Biochemist: The target is cytochrome c oxidase assembly factor 5 from a flatworm (Platyhelminthes): MFDSKYRGICEDQKVELLLCLIKSDCCQKLRKIPRDCLKEENFPRECTIARHNFDRCRAEILDKRTRLRGKRFESD

The starting binder is a nanobody of 120 residues: EVQLVESGGGLVKPGGSLRLSCAASGFTFTDYLMAWFRQAPGKEREFVSAITSSGTPDYADSVKGRFTISRDNAKNSLYLQMNSLRAEDTAVYYCAAIGVSDENWGDQYWGQGTLVTVSS

The predicted pose of the binder on its target:
Amino acid sequence: MFDSKYRGICEDQKVELLLCLIKSDCCQKLRKIPRDCLKEENFPRECTIARHNFDRCRAEILDKRTRLRGKRFESD
Amino acid sequence: EVQLVESGGGLVKPGGSLRLSCAASGFTFTDYLMAWFRQAPGKEREFVSAITSSGTPDYADSVKGRFTISRDNAKNSLYLQMNSLRAEDTAVYYCAAIGVSDENWGDQYWGQGTLVTVSS
């Protein structure tokens, strides 16, 4: 259930990161796959903003699902 | 099996138009970013255009305003309308499917290519 609820989250950010990677020298000149280009030693510097946006989107979704700030139910 | 089959390439004069098609099978089409790349003789493969499953397009600067990407998710098909063609558009055009779900992110499949020649 939790996994099915996360299916499709941050799709725009995933796609932006993917597009940045496939256009980069890592994929085009070095012929690596995008998953390998996510590794720290291969990561294209120009994709840092796209990666940050994705990480932030994930953090915001997880924070909203697990945050209980401002809501308390007595003796529940 | 995954298959991507391009069609619609040919010889056309500068200023002309062509419409490329890519028929996809063997995977859940809506789980993939669909894209066109091209490779001219003696040059590296370059990005042309991509389109999300929801229909949001992206274009390389060199083709923006002249090329239109589209997809038909019901027919598992990808299209590229190429207008105002120039000699520098001459290349083999490849259809690509690139996974965007958590399970297939970054997985990629490529077609065999279709040749577009723009010449007088």

Where do they meet?

Structural biologist: Every structure and outcome here is a computed prediction, untested by experiment. Numbering runs sequentially along each chain, with no antibody scheme.

The site is mostly helical. Target V15, L18, L19 and I22 form a hydrophobic surface, met by binder L33 in CDR1, F37 in the framework, and I98, V100 and W105 in CDR3. On either side, target K14 and K23 pair with binder D102 and D58.

Biochemist: The starting design is the current lead. What happens with D58->F in CDR2 and G99->I in CDR3?

Structural biologist: D58 has that salt bridge to target K23, while G99 only grazes target L18. The score is essentially unchanged, so neither replacement is kept. F58 lies against target V15, E16 and L19, and I99 still just grazes L18. New packing may offset the lost charge pair.

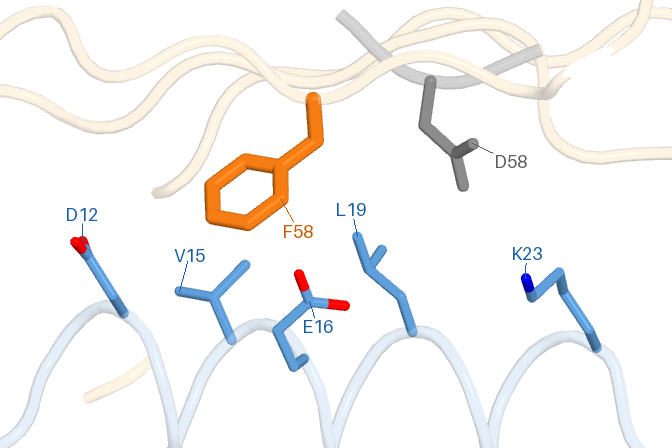
D58->F with target V15, E16, L19 and K23, showing the old side chain in gray, the new in orange and target residues in blue. Here and below, any dashes link polar atoms that lie close in one sampled model; a bond that most other predictions lack is treated as absent in the text.

Biochemist: How about T52->W with D102->I?

Structural biologist: T52 in CDR2 brushes target V15, and D102 in CDR3 pairs with target K14. The calculation strongly disfavors this variant, and it is dropped. It has no reliable pose from which to read contacts. Losing the charge or adding a bulky ring could be responsible.

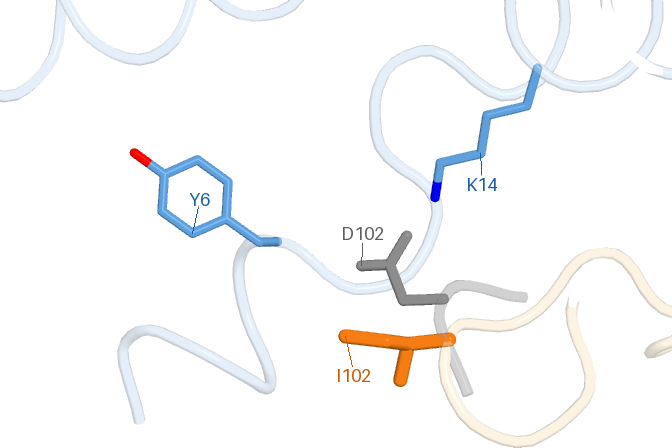
D102->I, overlaid on the earlier design's pose, with target Y6 and K14.

Biochemist: And L33->V in CDR1?

Structural biologist: L33 rests against target L19. The variant scores about the same, and leucine stays. Valine contacts target V15 instead, apparently trading one hydrophobic contact for a comparable one.

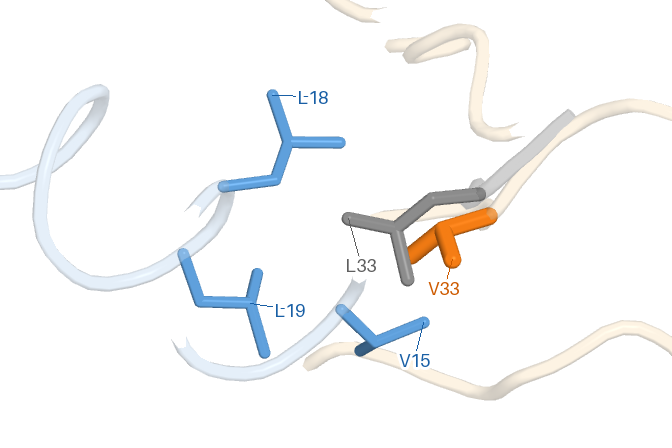
L33->V with target V15, L18 and L19.

Biochemist: What does G106->P do in CDR3?

Structural biologist: The glycine makes only glancing contact with target L18 and P34. The predicted effect is negative, so G106 remains. The variant cannot be placed with confidence. Proline restricts the backbone and lacks an amide hydrogen, either of which might disturb this loop.

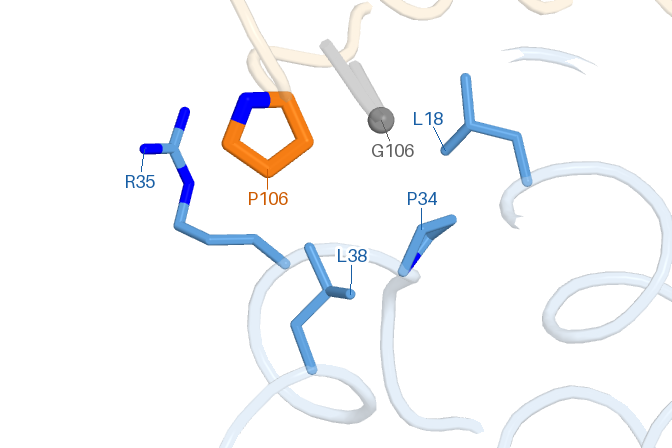
G106->P with target L18, P34, R35 and L38.

Biochemist: Further along CDR3, what about Q108->M?

Structural biologist: Q108 scarcely reaches target I33 and P34. The modelled interaction gets much stronger, and this becomes the current lead. Methionine settles against target I22, I33 and P34, a nonpolar patch that probably suits its flexible hydrophobic chain better than a polar amide. The framework also gains contacts: Q39 hydrogen-bonds to target R31, and F47 adds packing with target I22 and a backbone hydrogen bond to target Q28.

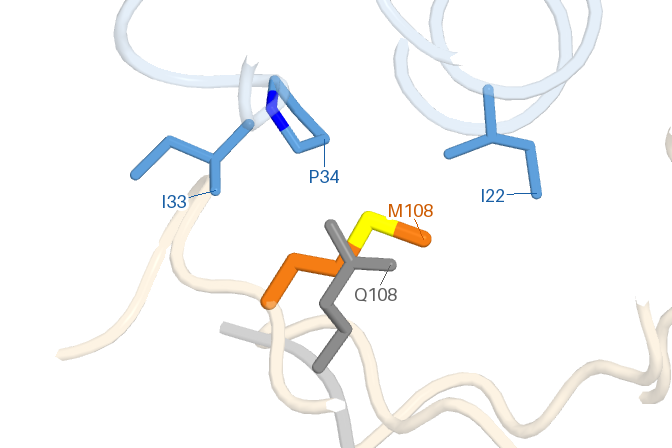
Q108->M with target I22, I33 and P34.

Biochemist: With M108 in place, how do L33->F and V100->L fare?

Structural biologist: Binder L33 touches target L19, and V100 touches target E11 and V15. The pair underperforms in silico and is set aside. F33 spreads over target V15, L18 and L19, but L100 makes only faint contacts. Binder I98 loses target I22, and W105 loses its backbone hydrogen bond to target R35. Extra bulk at either position may be displacing CDR3.

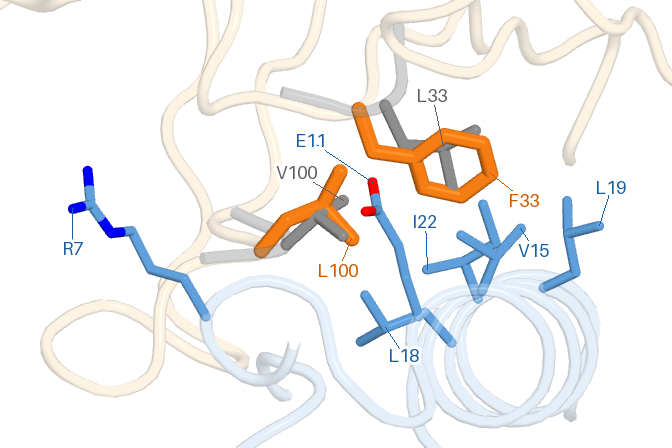
V100->L and L33->F with target E11, V15, L18, L19 and I22.

Biochemist: What comes of Y32->F in CDR1?

Structural biologist: Y32 has no lasting contact with the target. The calculation is indifferent, and the current lead stands. Phenylalanine makes none either, so the hydroxyl seems unimportant to the interface.

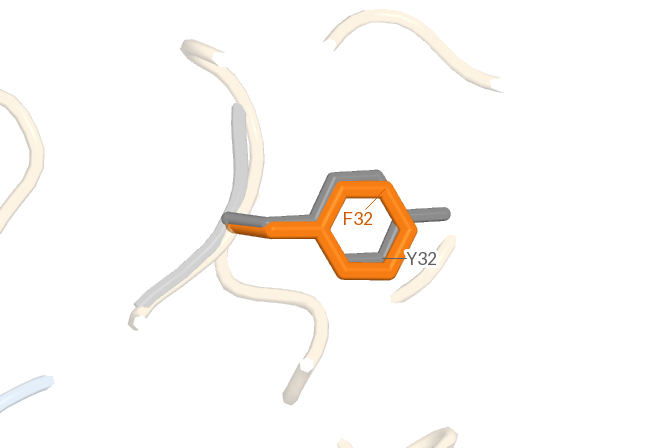
Y32->F, with no target residue near enough to draw.

Biochemist: Suppose CDR3 takes G99->D and M108->E.

Structural biologist: G99 skims target L18, while M108 covers target I22, I33 and P34. This variant is far inferior by the score and is discarded. D99 still skims L18, but E108 holds no steady contact, and binder G106 loses a backbone hydrogen bond with target R35. A carboxylate probably suits the nonpolar patch poorly, although D99 may share the blame.

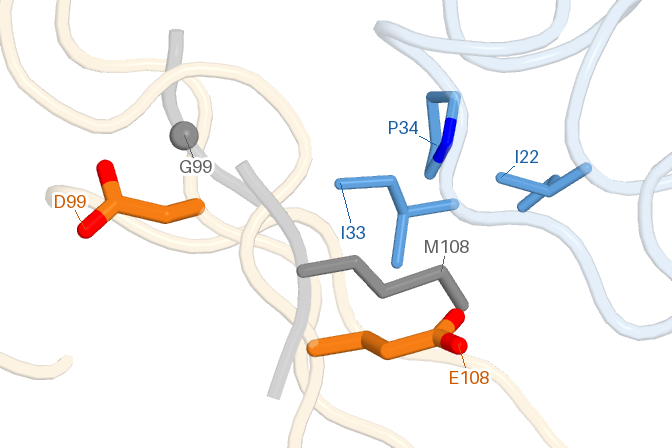
M108->E and G99->D with target I22, I33 and P34.

Biochemist: And G106->F together with D107->S?

Structural biologist: Both CDR3 residues hold target R35, G106 backbone to backbone and D107 through a salt bridge. The modelled interaction gets weaker, so neither is carried forward. F106 keeps the hydrogen bond and packs widely, including against target L17, L18, L21 and L38. However, S107 hardly reaches R35, binder F37 loses target I22, and V100 loses target E11 and V15. The ring may gain its contacts at the expense of the overall fit, but its effect is not isolated.

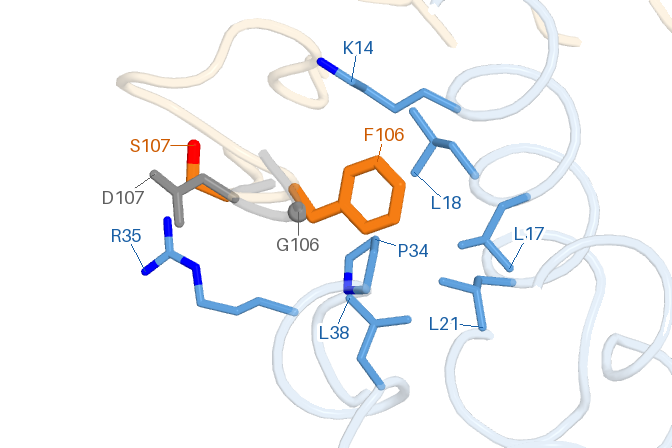
G106->F and D107->S with target L17, L18, L21, R35 and L38.

Biochemist: What about L33->I with W105->F?

Structural biologist: Binder L33 sits on target L19. W105 lies against target K14, L17, L18 and L38, with a backbone hydrogen bond to R35. The pair is favored by the calculation, and both join M108 in the current lead. Binder I33 spans target V15, L18 and L19, though V100 loses V15. F105 retains target K14, L18 and L38 without the hydrogen bond. Isoleucine's branching may fit the helix better, or the smaller ring may sit more easily; this trial cannot separate them.

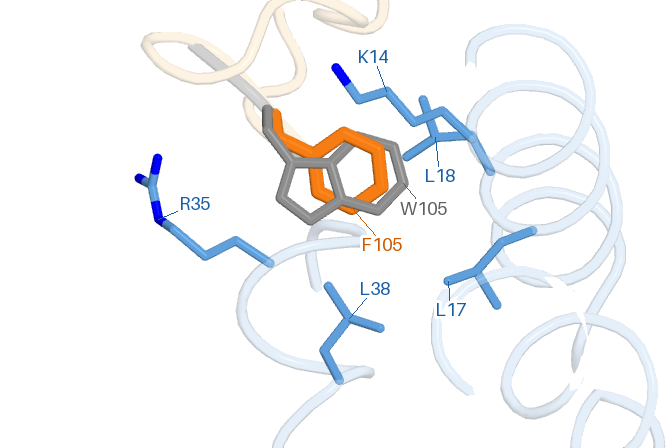
W105->F with target K14, L17, L18, R35 and L38.

Biochemist: How does that design respond to T56->N and E103->R?

Structural biologist: Neither T56 in CDR2 nor E103 in CDR3 engages the target steadily. There is no clear predicted effect, and neither replacement is adopted. N56 stays out of contact and R103 merely brushes target R35, which may be why even a charge reversal is tolerated.

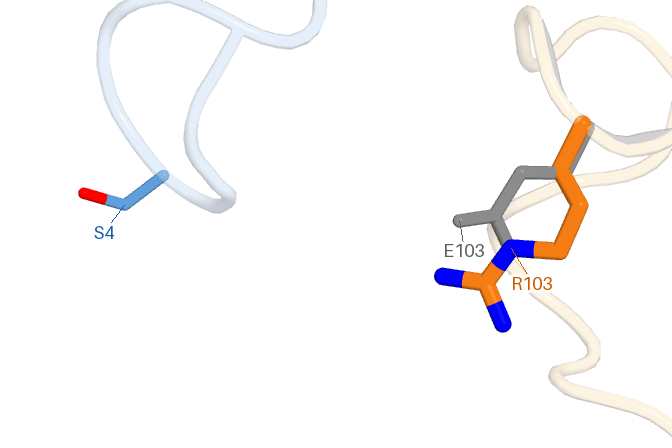
E103->R with target S4.

Biochemist: And D107->W alone?

Structural biologist: D107 forms the salt bridge with target R35. The variant comes out about level, so aspartate stays. Tryptophan leans on target I33 and R35, and that packing plausibly compensates for the lost charge pair.

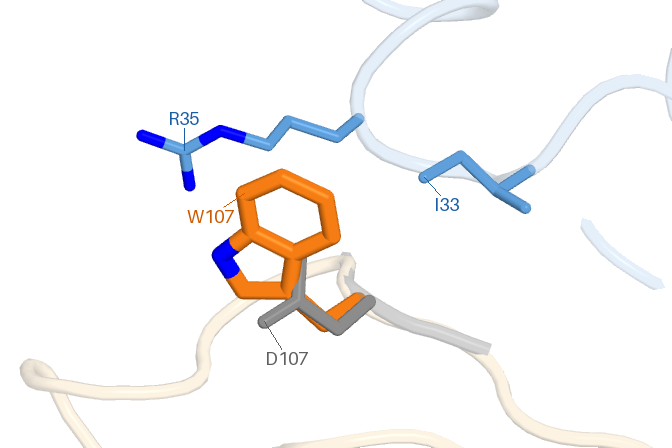
D107->W with target I33 and R35.

Biochemist: What follows from I33->P and F105->L in the binder?

Structural biologist: Binder I33 covers target V15, L18 and L19, and F105 meets target K14, L18 and L38. The predicted effect is strongly negative, and the pair is rejected. L105 keeps the same partners, but P33 retains only target V15. Binder D102 also loses its salt bridge to target K14, and Q39 its hydrogen bond to target R31. Proline may cover too little of the helix or distort CDR1, and losing the aromatic ring could contribute.

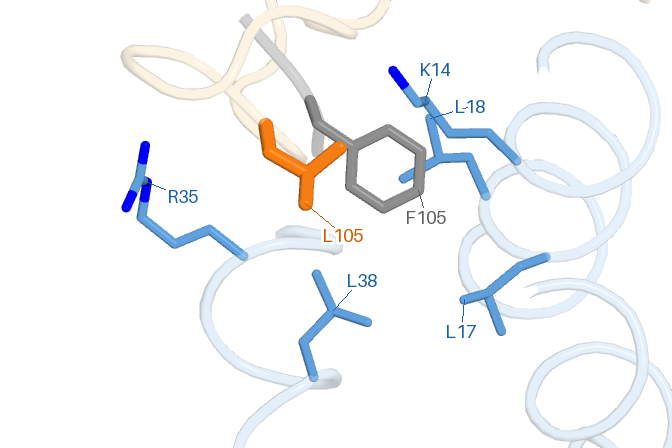
F105->L with target K14, L17, L18, R35 and L38.

Biochemist: How does binder I33->F do by itself?

Structural biologist: Again the isoleucine starts on target V15, L18 and L19. The variant underperforms badly in silico, so isoleucine remains. F33 touches target L18, L19 and I22, and F105 picks up target L17. Those contacts do not explain so large a drop. The ring may be too bulky here, consistent with the earlier trial containing F33.

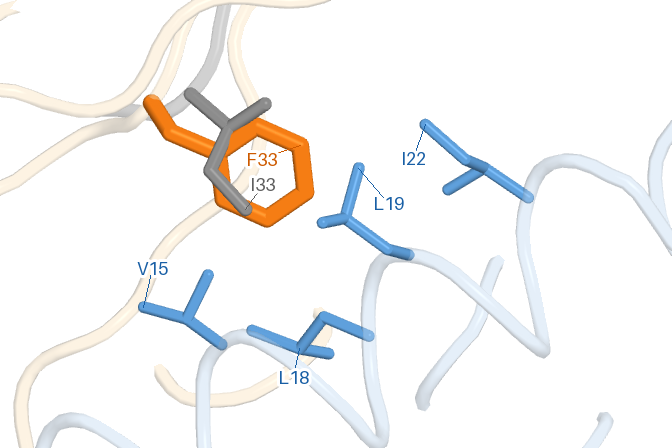
Binder I33->F with target V15, L18, L19 and I22.

Biochemist: What about D102->N with F105->N?

Structural biologist: D102 pairs with target K14, and F105 rests on target K14, L18 and L38. The result is inferior by the score and is not kept. N102 offers K14 a hydrogen bond in place of the salt bridge. N105 keeps K14 and gains a backbone hydrogen bond to target R35, but leaves both leucines. Weaker charge attraction and lost hydrophobic cover are both plausible causes.

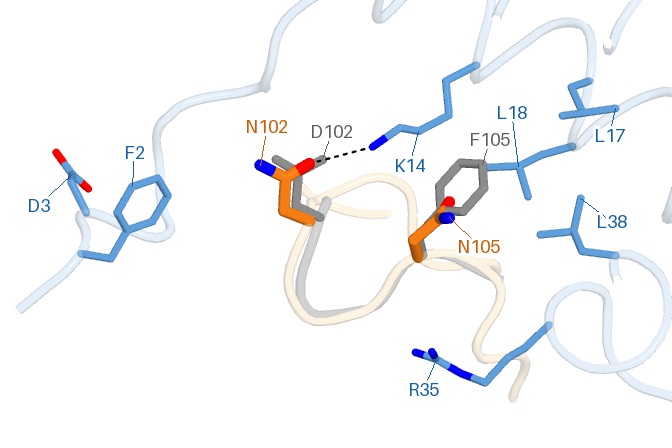
F105->N and D102->N with target K14, L18, R35 and L38.

Biochemist: In CDR1, what does D31->S do?

Structural biologist: D31 has no stable partner on the target. The score hardly moves, and the current lead is retained. Serine finds no partner either, suggesting that this charge contributes little.

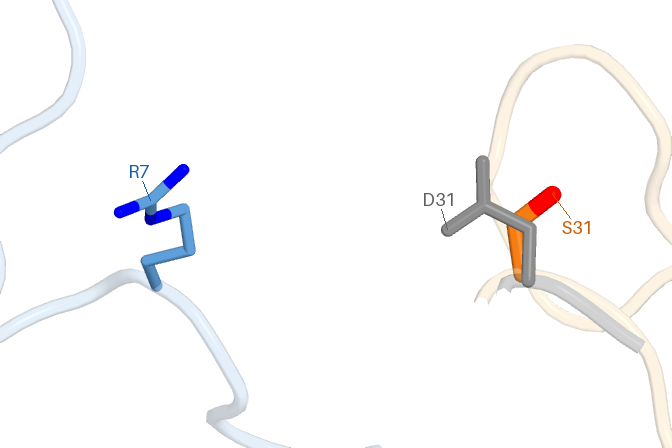
D31->S with target R7.

Biochemist: And Y32->F, now on the current lead?

Structural biologist: Y32 still lacks a steady target contact. The predicted effect is again neutral, so tyrosine stays. F32 likewise remains unengaged, even beside the binder's new I33.

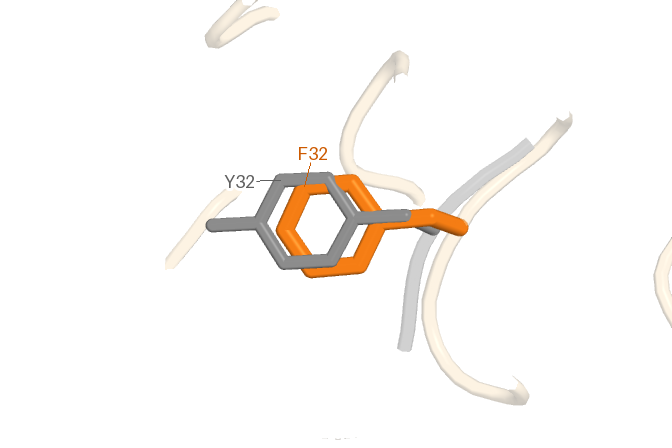
Y32->F, with no target residue within drawing distance.

Biochemist: What about T56->N on its own?

Structural biologist: T56 makes no persistent contact with the target. The two designs perform alike in silico, and threonine is kept. Asparagine also stays clear, which probably explains the tie.

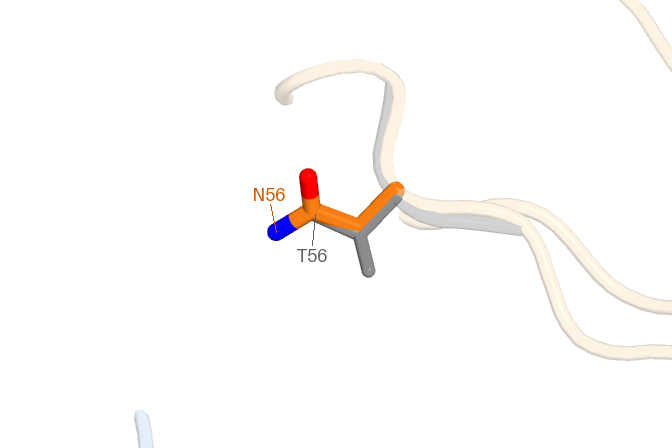
T56->N, with no target residue close enough to show.

Biochemist: Which design is best overall?

Structural biologist: The one carrying L33->I, W105->F and Q108->M. It is far superior to the start by the score, and its interface is predicted with confidence.

Its sequence is: EVQLVESGGGLVKPGGSLRLSCAASGFTFTDYIMAWFRQAPGKEREFVSAITSSGTPDYADSVKGRFTISRDNAKNSLYLQMNSLRAEDTAVYYCAAIGVSDENFGDMYWGQGTLVTVSS

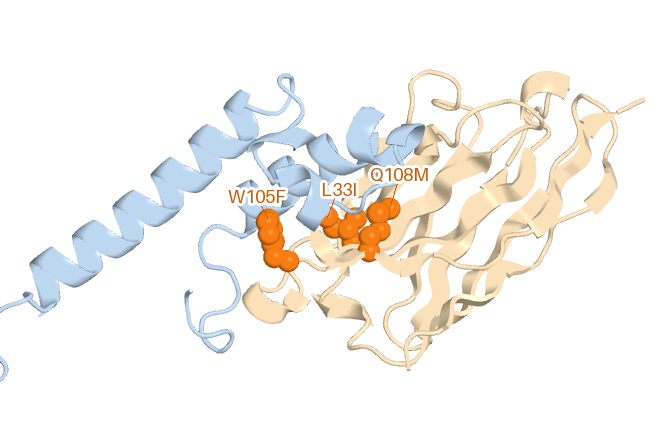
The whole final complex, with the target pale blue, the binder pale orange and the side chains from L33->I, W105->F and Q108->M as orange spheres.

Biochemist: So what does this target want from a binder?

Structural biologist: The predictions favor well-fitted hydrophobic side chains over its nonpolar surface. The clearest case is binder M108 against target I22, I33 and P34. At binder position 33, they favor a modest aliphatic residue facing target V15, L18 and L19. At 105, an aromatic ring suits target K14, L18 and L38, with the best design pairing binder F105 and I33. Binder F37, F47, I98 and V100 complete the packing around target L18 and I22.

Around that core, the favored design pairs binder D102, D58 and D107 with target K14, K23 and R35 respectively, while G106 bonds to the backbone of R35. Aromatic packing appears able to stand in at 58 and 107, without gain. Binder positions 31, 32, 56 and 103 tolerate the replacements tried.

The predictions argue against phenylalanine at binder position 33 and proline at 106. Less certainly, because the evidence comes from paired replacements, they also disfavor proline at 33, phenylalanine at 106, an acid at 108, a nonaromatic residue at 105 and giving up the D102 salt bridge.